# A minibinder for a Streptomyces thioesterase

The target is a thioesterase family protein from Streptomyces.

Target sequence: MTSADSDAPVGVYEVVAVHFEDLDAYGMVHHNKYPFLFERAFNGYLIRKGFSFGRASGSPAEMLQVVRSMEVTYDVPITRLGEIHVQFWLEHVGRSSFTYKFVIWSADRATVHARGTRAMVNLDAVTLRPAPLTPDLLEFSRPLMSDDLLAALEAMKAGG

Starting 64-residue binder: SDDYLIMNIPREDLPLVKEFLRRRKLRFRVFGERKKKAVVVVFFEDGEFSFTFLSELEEFLREN

This is the structural model for those sequences.
Amino acid sequence: MTSADSDAPVGVYEVVAVHFEDLDAYGMVHHNKYPFLFERAFNGYLIRKGFSFGRASGSPAEMLQVVRSMEVTYDVPITRLGEIHVQFWLEHVGRSSFTYKFVIWSADRATVHARGTRAMVNLDAVTLRPAPLTPDLLEFSRPLMSDDLLAALEAMKAGG
Amino acid sequence: SDDYLIMNIPREDLPLVKEFLRRRKLRFRVFGERKKKAVVVVFFEDGEFSFTFLSELEEFLREN
């Protein structure tokens, strides 16, 4: 699969419903709700794909995923109830961290409502210090990675 | 062992990203240079977390 002009799909799209309680007094989704819209999409994706943080491994040594930072740019207010489409992918992968980028689209994907990033850190749940991303989490996250990002990650694992 | 960060970088930004990394004397590798986004792996000594690094890189790109 080699092409100088490849337009490979970026990440995944998840459908999220905007509910009445998401609207503010102006009939718009409050700016503070946009991180939750991404969170609903992200968690829905994880659940749909069967990923479980913590005890899924049967090991007492558990990992904790925490948000280190979140940035949102508000392009066009969401003023309709119903579905929106949240697109997200991994932009950066560190030894202990993921940086997600996301785009919140209208249902017909003709309008960008918002764009943003969410930086997450994998922590050892006992020490609360950064710990390497687990093999299971990395494998689970492959659909969010470009082919070149995957190749680079594999090269890092082989190089020790 | 070394710490690292793997980044998707818009191809048009790659020259400036390389300049930024060189100024900081950081080792790096580049993948996918023919694509719209290149992938850059940066290596860090001492396991330093890279989020401050990312903010500084973004500011550098914005200024240049």

The site combines a target strand and loop, E91 to R95, with a helical surface from D148 to M156 and nearby R68. All structures and effects on binding here come from computer modelling, not experiment. Each candidate carries substitutions in the binder and is compared with the baseline, the best design so far.

## The first strand and its surroundings

What happens with D to E at positions 2 and 3, F to K at 51 and L to V at 54?

Prediction: The candidate is predicted to bind worse, with no reliable pose. Binder F51 lies against target R68 and V121, and binder L54 against target H92. Lysine near arginine may be repelled, but no substitution is tested alone.

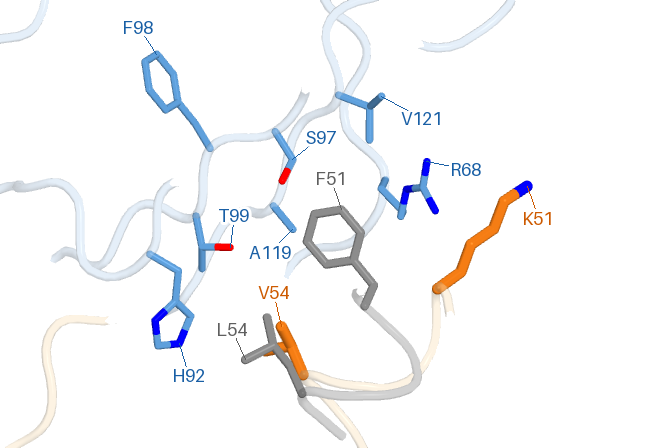
F to K at 51 and L to V at 54 near target R68, H92 and V121, with old side chains gray, new ones orange and target residues blue. Dashes in these pictures mark polar contacts in a single prediction; the description keeps to bonds found in a majority of the models.

What about D to A at position 3, I to T at 6, G to Y at 32 and V to K at 39?

Prediction: This comes out far behind in the prediction, and its placement is uncertain. Binder I6 and V39 cover target V93, L149, A152 and L153, a greasy patch that polar replacements probably suit poorly.

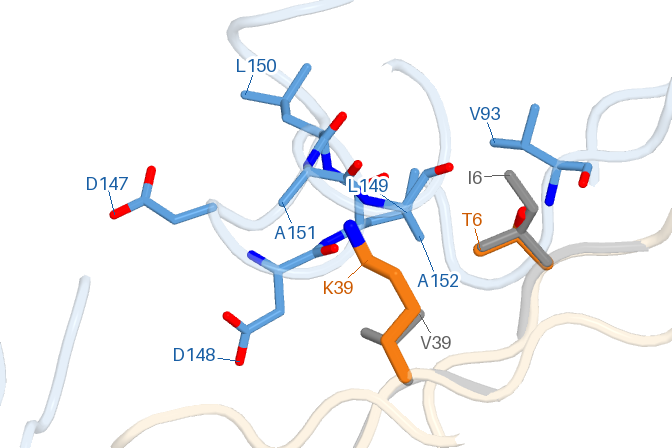
I to T at 6 and V to K at 39, overlaid on the baseline pose near target V93, L149 and A152.

How does M to Y at position 7 fare?

Prediction: It is computed to be highly unfavorable, leaving no dependable pose. Binder M7 rests on target H92, where flexible methionine may fit in a way that a rigid ring cannot.

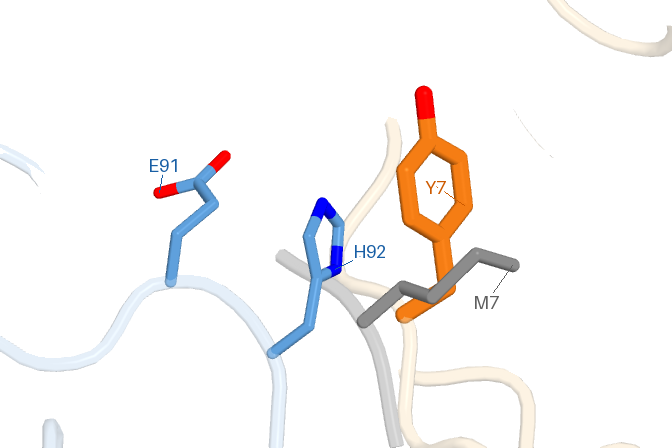
M to Y at 7 beside target E91 and H92.

What follows from Y to L at position 4, R to M at 34, K to E at 35 and K to H at 37?

Prediction: The set is predicted to destabilize the complex greatly, and no clear pose emerges. It removes the binder's ring beside target G94, R95 and M156, and both lysines that form salt bridges with target D148 and E91. Any of these losses could matter.

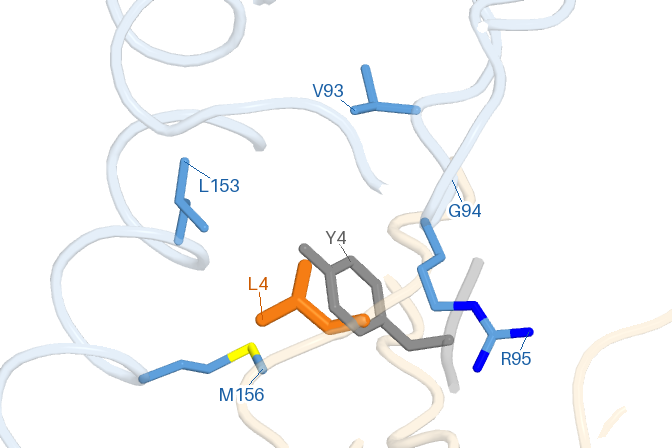
Y to L at 4 near target G94, R95 and M156.

## The two ends of the target helix

What does V to I at position 39, in the third strand, do?

Prediction: It is predicted to bind better and joins the baseline. Isoleucine keeps valine's contacts with target D148 and L149, and its extra carbon may fill the space more snugly. Binder I6 also reaches target M156, while binder N8 trades a backbone hydrogen bond with target L90 for one with H92.

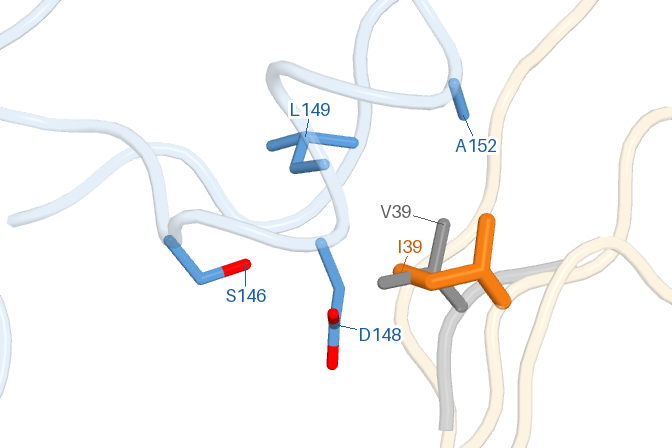
V to I at 39 beside target D148 and L149.

How do Y to I at position 4, M to T at 7 and E to N at 58 compare?

Prediction: They are far inferior by the score, with no trustworthy pose. Any relief of repulsion between binder E58 and target E71 is apparently outweighed by changing positions 4 and 7.

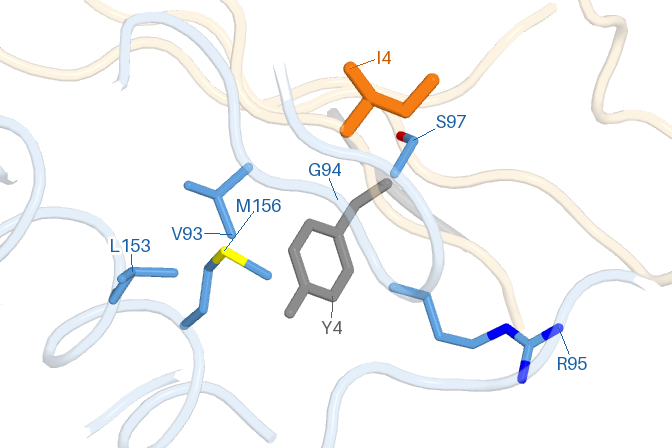
Y to I at 4 near target G94, R95 and M156.

And Y to W at position 4 alone?

Prediction: It comes out about level and is not kept. The larger ring retains tyrosine's contacts and adds target L153, but binder I39 loses target L149, perhaps cancelling the gain.

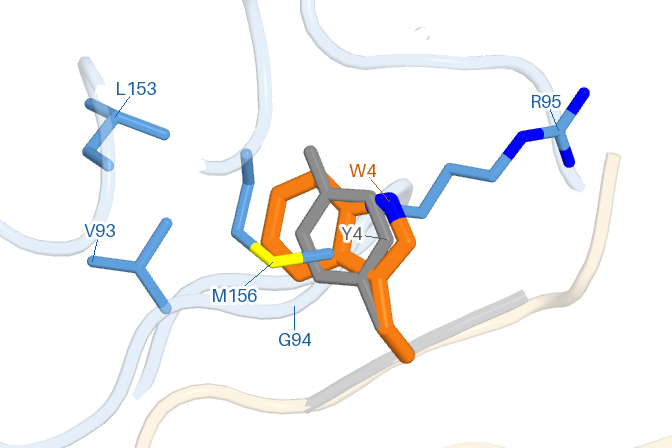
Y to W at 4 near target R95, L153 and M156.

What if Y to W at position 4 comes with D to G at 2, N to S at 8 and K to R at 37?

Prediction: This comes out ahead in the prediction, and all four enter the baseline. Binder W4 again reaches target L153, S8 keeps the backbone bonds to target E91 and H92, and R37 preserves the salt bridge with target E91. Binder G2 only grazes target R95. Since tryptophan alone is neutral, its companions probably contribute, though the contacts do not show how.

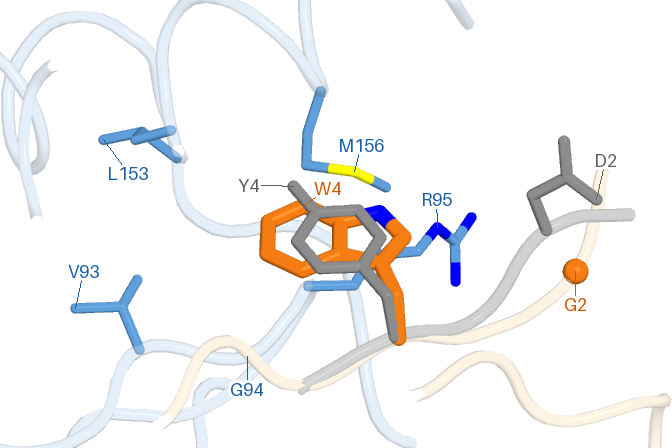
Y to W at 4 and D to G at 2 near target R95, L153 and M156.

## The nonpolar patch

How does the binder take D to I at position 3, I to V at 6, F to M at 43 and F to Y at 51?

Prediction: The combination is computed to be unfavorable. The shorter binder V6 loses target A152 and M156, and binder M43 no longer holds target M156. Thinner packing plausibly outweighs the new hydrogen bond from binder Y51 to target R68.

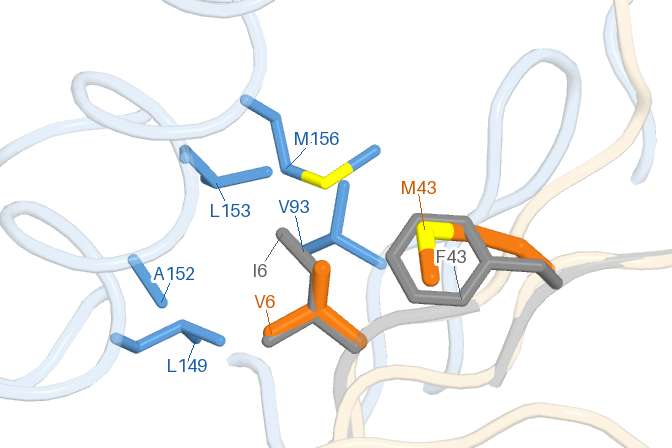
I to V at 6 and F to M at 43 near target A152, L153 and M156.

What about I to F at position 6, M to H at 7, F to Y at 31 and F to H at 43?

Prediction: Much worse binding is predicted, without a settled pose. Phenylalanine may crowd the space between target L149 and M156, while the other substitutions make nonpolar contacts more polar.

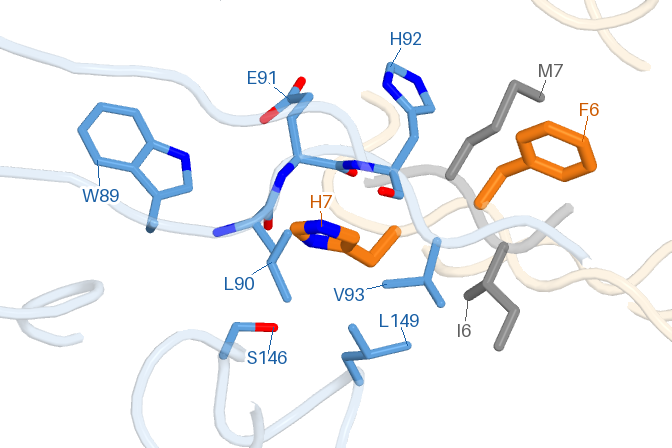
I to F at 6 and M to H at 7 near target H92, V93 and L149.

What results from F to L at position 31, I to N at 39, F to V at 51 and L to F at 54?

Prediction: The candidate falls far behind in the prediction. Binder L31 loses target A151 and A155, polar N39 shifts from target D148 to A152, and binder S8 loses its backbone bond with target E91. Both helix packing and strand pairing seem to suffer.

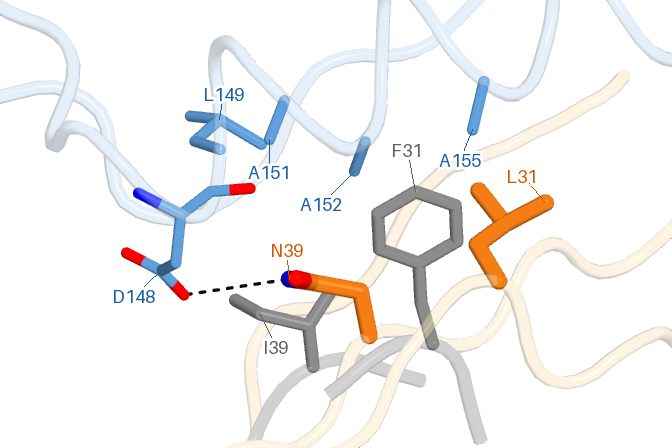
F to L at 31 and I to N at 39 near target D148, A152 and A155.

And W to I at position 4, I to M at 6 and M to T at 7?

Prediction: These are computed to be very unfavorable, and the pose becomes unclear. They replace three of the binder's main contacts with target H92 to R95 and the helix together, so their effects cannot be separated.

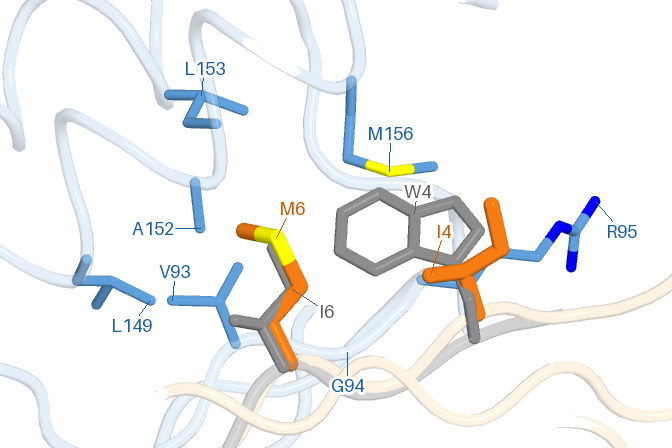
W to I at 4 and I to M at 6 near target V93, L153 and M156.

## The loops at the rim

What does F to E at position 51 do?

Prediction: Computed binding is essentially unchanged, and the baseline stays. Glutamate gives up the ring's packing on target R68, V121 and P130 and forms no lasting salt bridge, suggesting that this packing is dispensable.

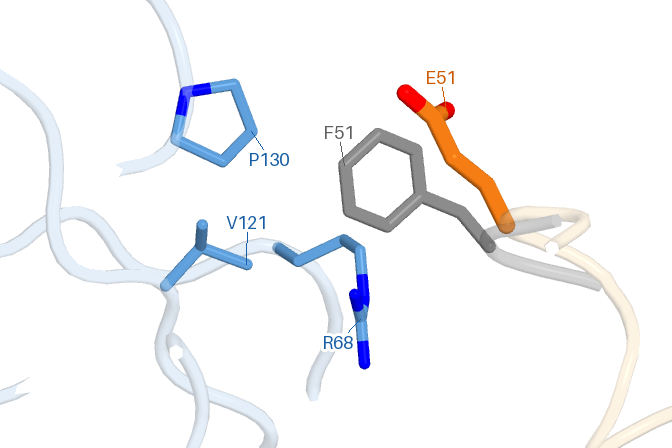
F to E at 51 near target R68, V121 and P130.

How do D to Y at position 3, F to L at 31, R to S at 34 and K to E at 36 fare?

Prediction: They are inferior by the score. Binder Y3 gains contacts with target R95 to S97, but L31 covers less helix, S34 loses the salt bridge to target D148, and E36 sits near the like-charged target D7. These costs seem to dominate.

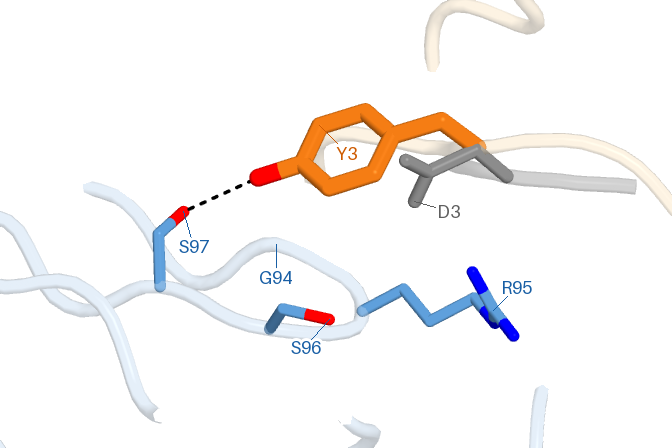
D to Y at 3 near target R95, S96 and S97.

What about V to T at position 41, D to E at 46 and F to G at 51?

Prediction: They are predicted to stabilize the complex and are all carried forward. Binder G51 makes a backbone hydrogen bond with target R68, while T41 only brushes target M156 and E46 has no stable contact. Binder K35 regains its salt bridge to target D148, and I39 regains target L149. Glycine's flexibility may help the binder settle, though it is not tested alone.

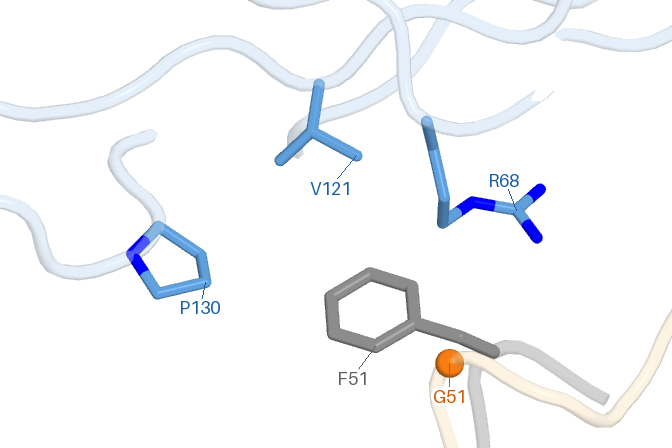
F to G at 51 near target R68, V121 and P130.

## The strand pairing

What follows from D to F at position 3, S to N at 8 and K to S at 35?

Prediction: The set is predicted to bind far worse, with no convincing pose. Serine cannot keep binder K35's salt bridge to target D148, a possible cause. Asparagine at 8 is tolerated in earlier baselines.

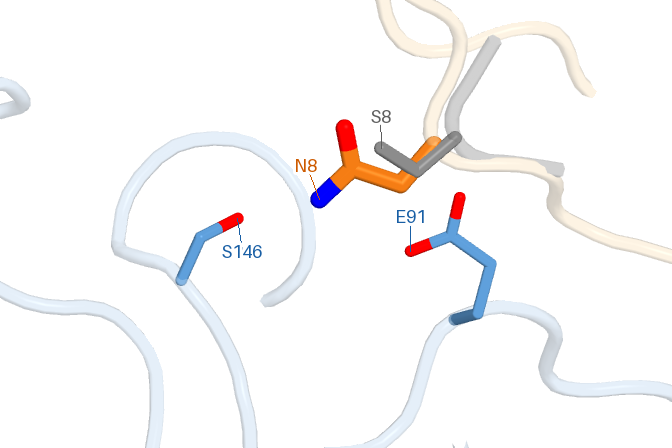
S to N at 8 near target E91 and S146.

How do S to V at position 8, I to L at 39 and F to Y at 43 compare?

Prediction: They come out far behind in the prediction. All three keep their contacts, but the salt bridges from binder K35 and R37 to target D148 and E91 disappear. New ones from binder D3 and R34 apparently do not compensate.

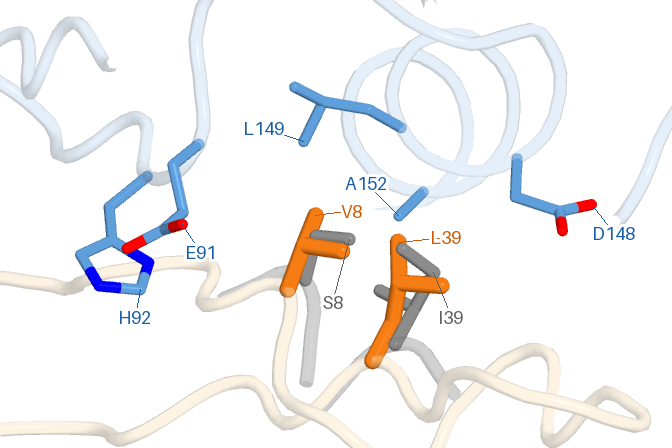
S to V at 8 and I to L at 39 near target E91, D148 and L149.

And L to G at position 5, I to A at 6 and F to L at 31?

Prediction: These are predicted to destabilize the complex greatly. Binder A6 keeps its backbone bond to target V93 but loses all packing on target L149, A152, L153 and M156. Glycine may also loosen the strand.

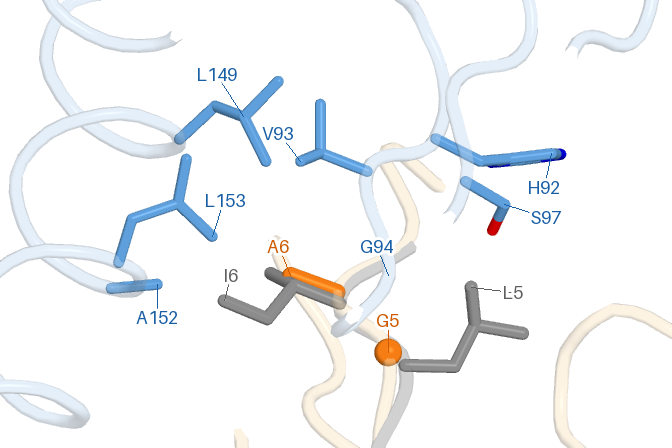
I to A at 6 and L to G at 5 near target V93, L149 and L153.

## The whole interface

The best design is the baseline that adds T41, E46 and G51 to the earlier I39, G2, W4, S8 and R37. It is predicted to bind far better than the start, with a confidently modelled interface.

Final sequence: SGDWLIMSIPREDLPLVKEFLRRRKLRFRVFGERKKRAIVTVFFEEGEFSGTFLSELEEFLREN

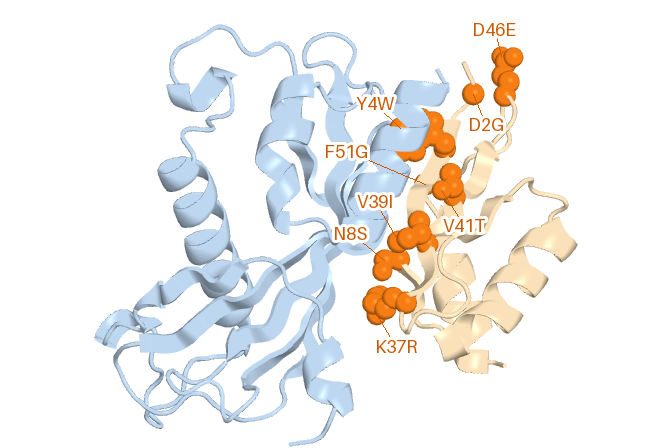
The final complex, with the target pale blue, the binder pale orange and side chains that differ from the start as orange spheres.

The predictions favor a binder strand that pairs through positions 4, 6 and 8 with the backbone of target R95, V93 and E91. Its side chains should include a large aromatic at 4, isoleucine at 6 against the helix, methionine at 7 on target H92, and serine or asparagine at 8. Binder I39 and F43 extend the nonpolar cover, while positive side chains at 35 and 37 meet target D148 and E91. Position 51 needs no ring.

The predictions argue against tyrosine at 7 and, on the evidence of combined substitutions, against losing the ring at 4, reshaping 6, making 39 polar or removing the positive charges facing the target's acidic residues.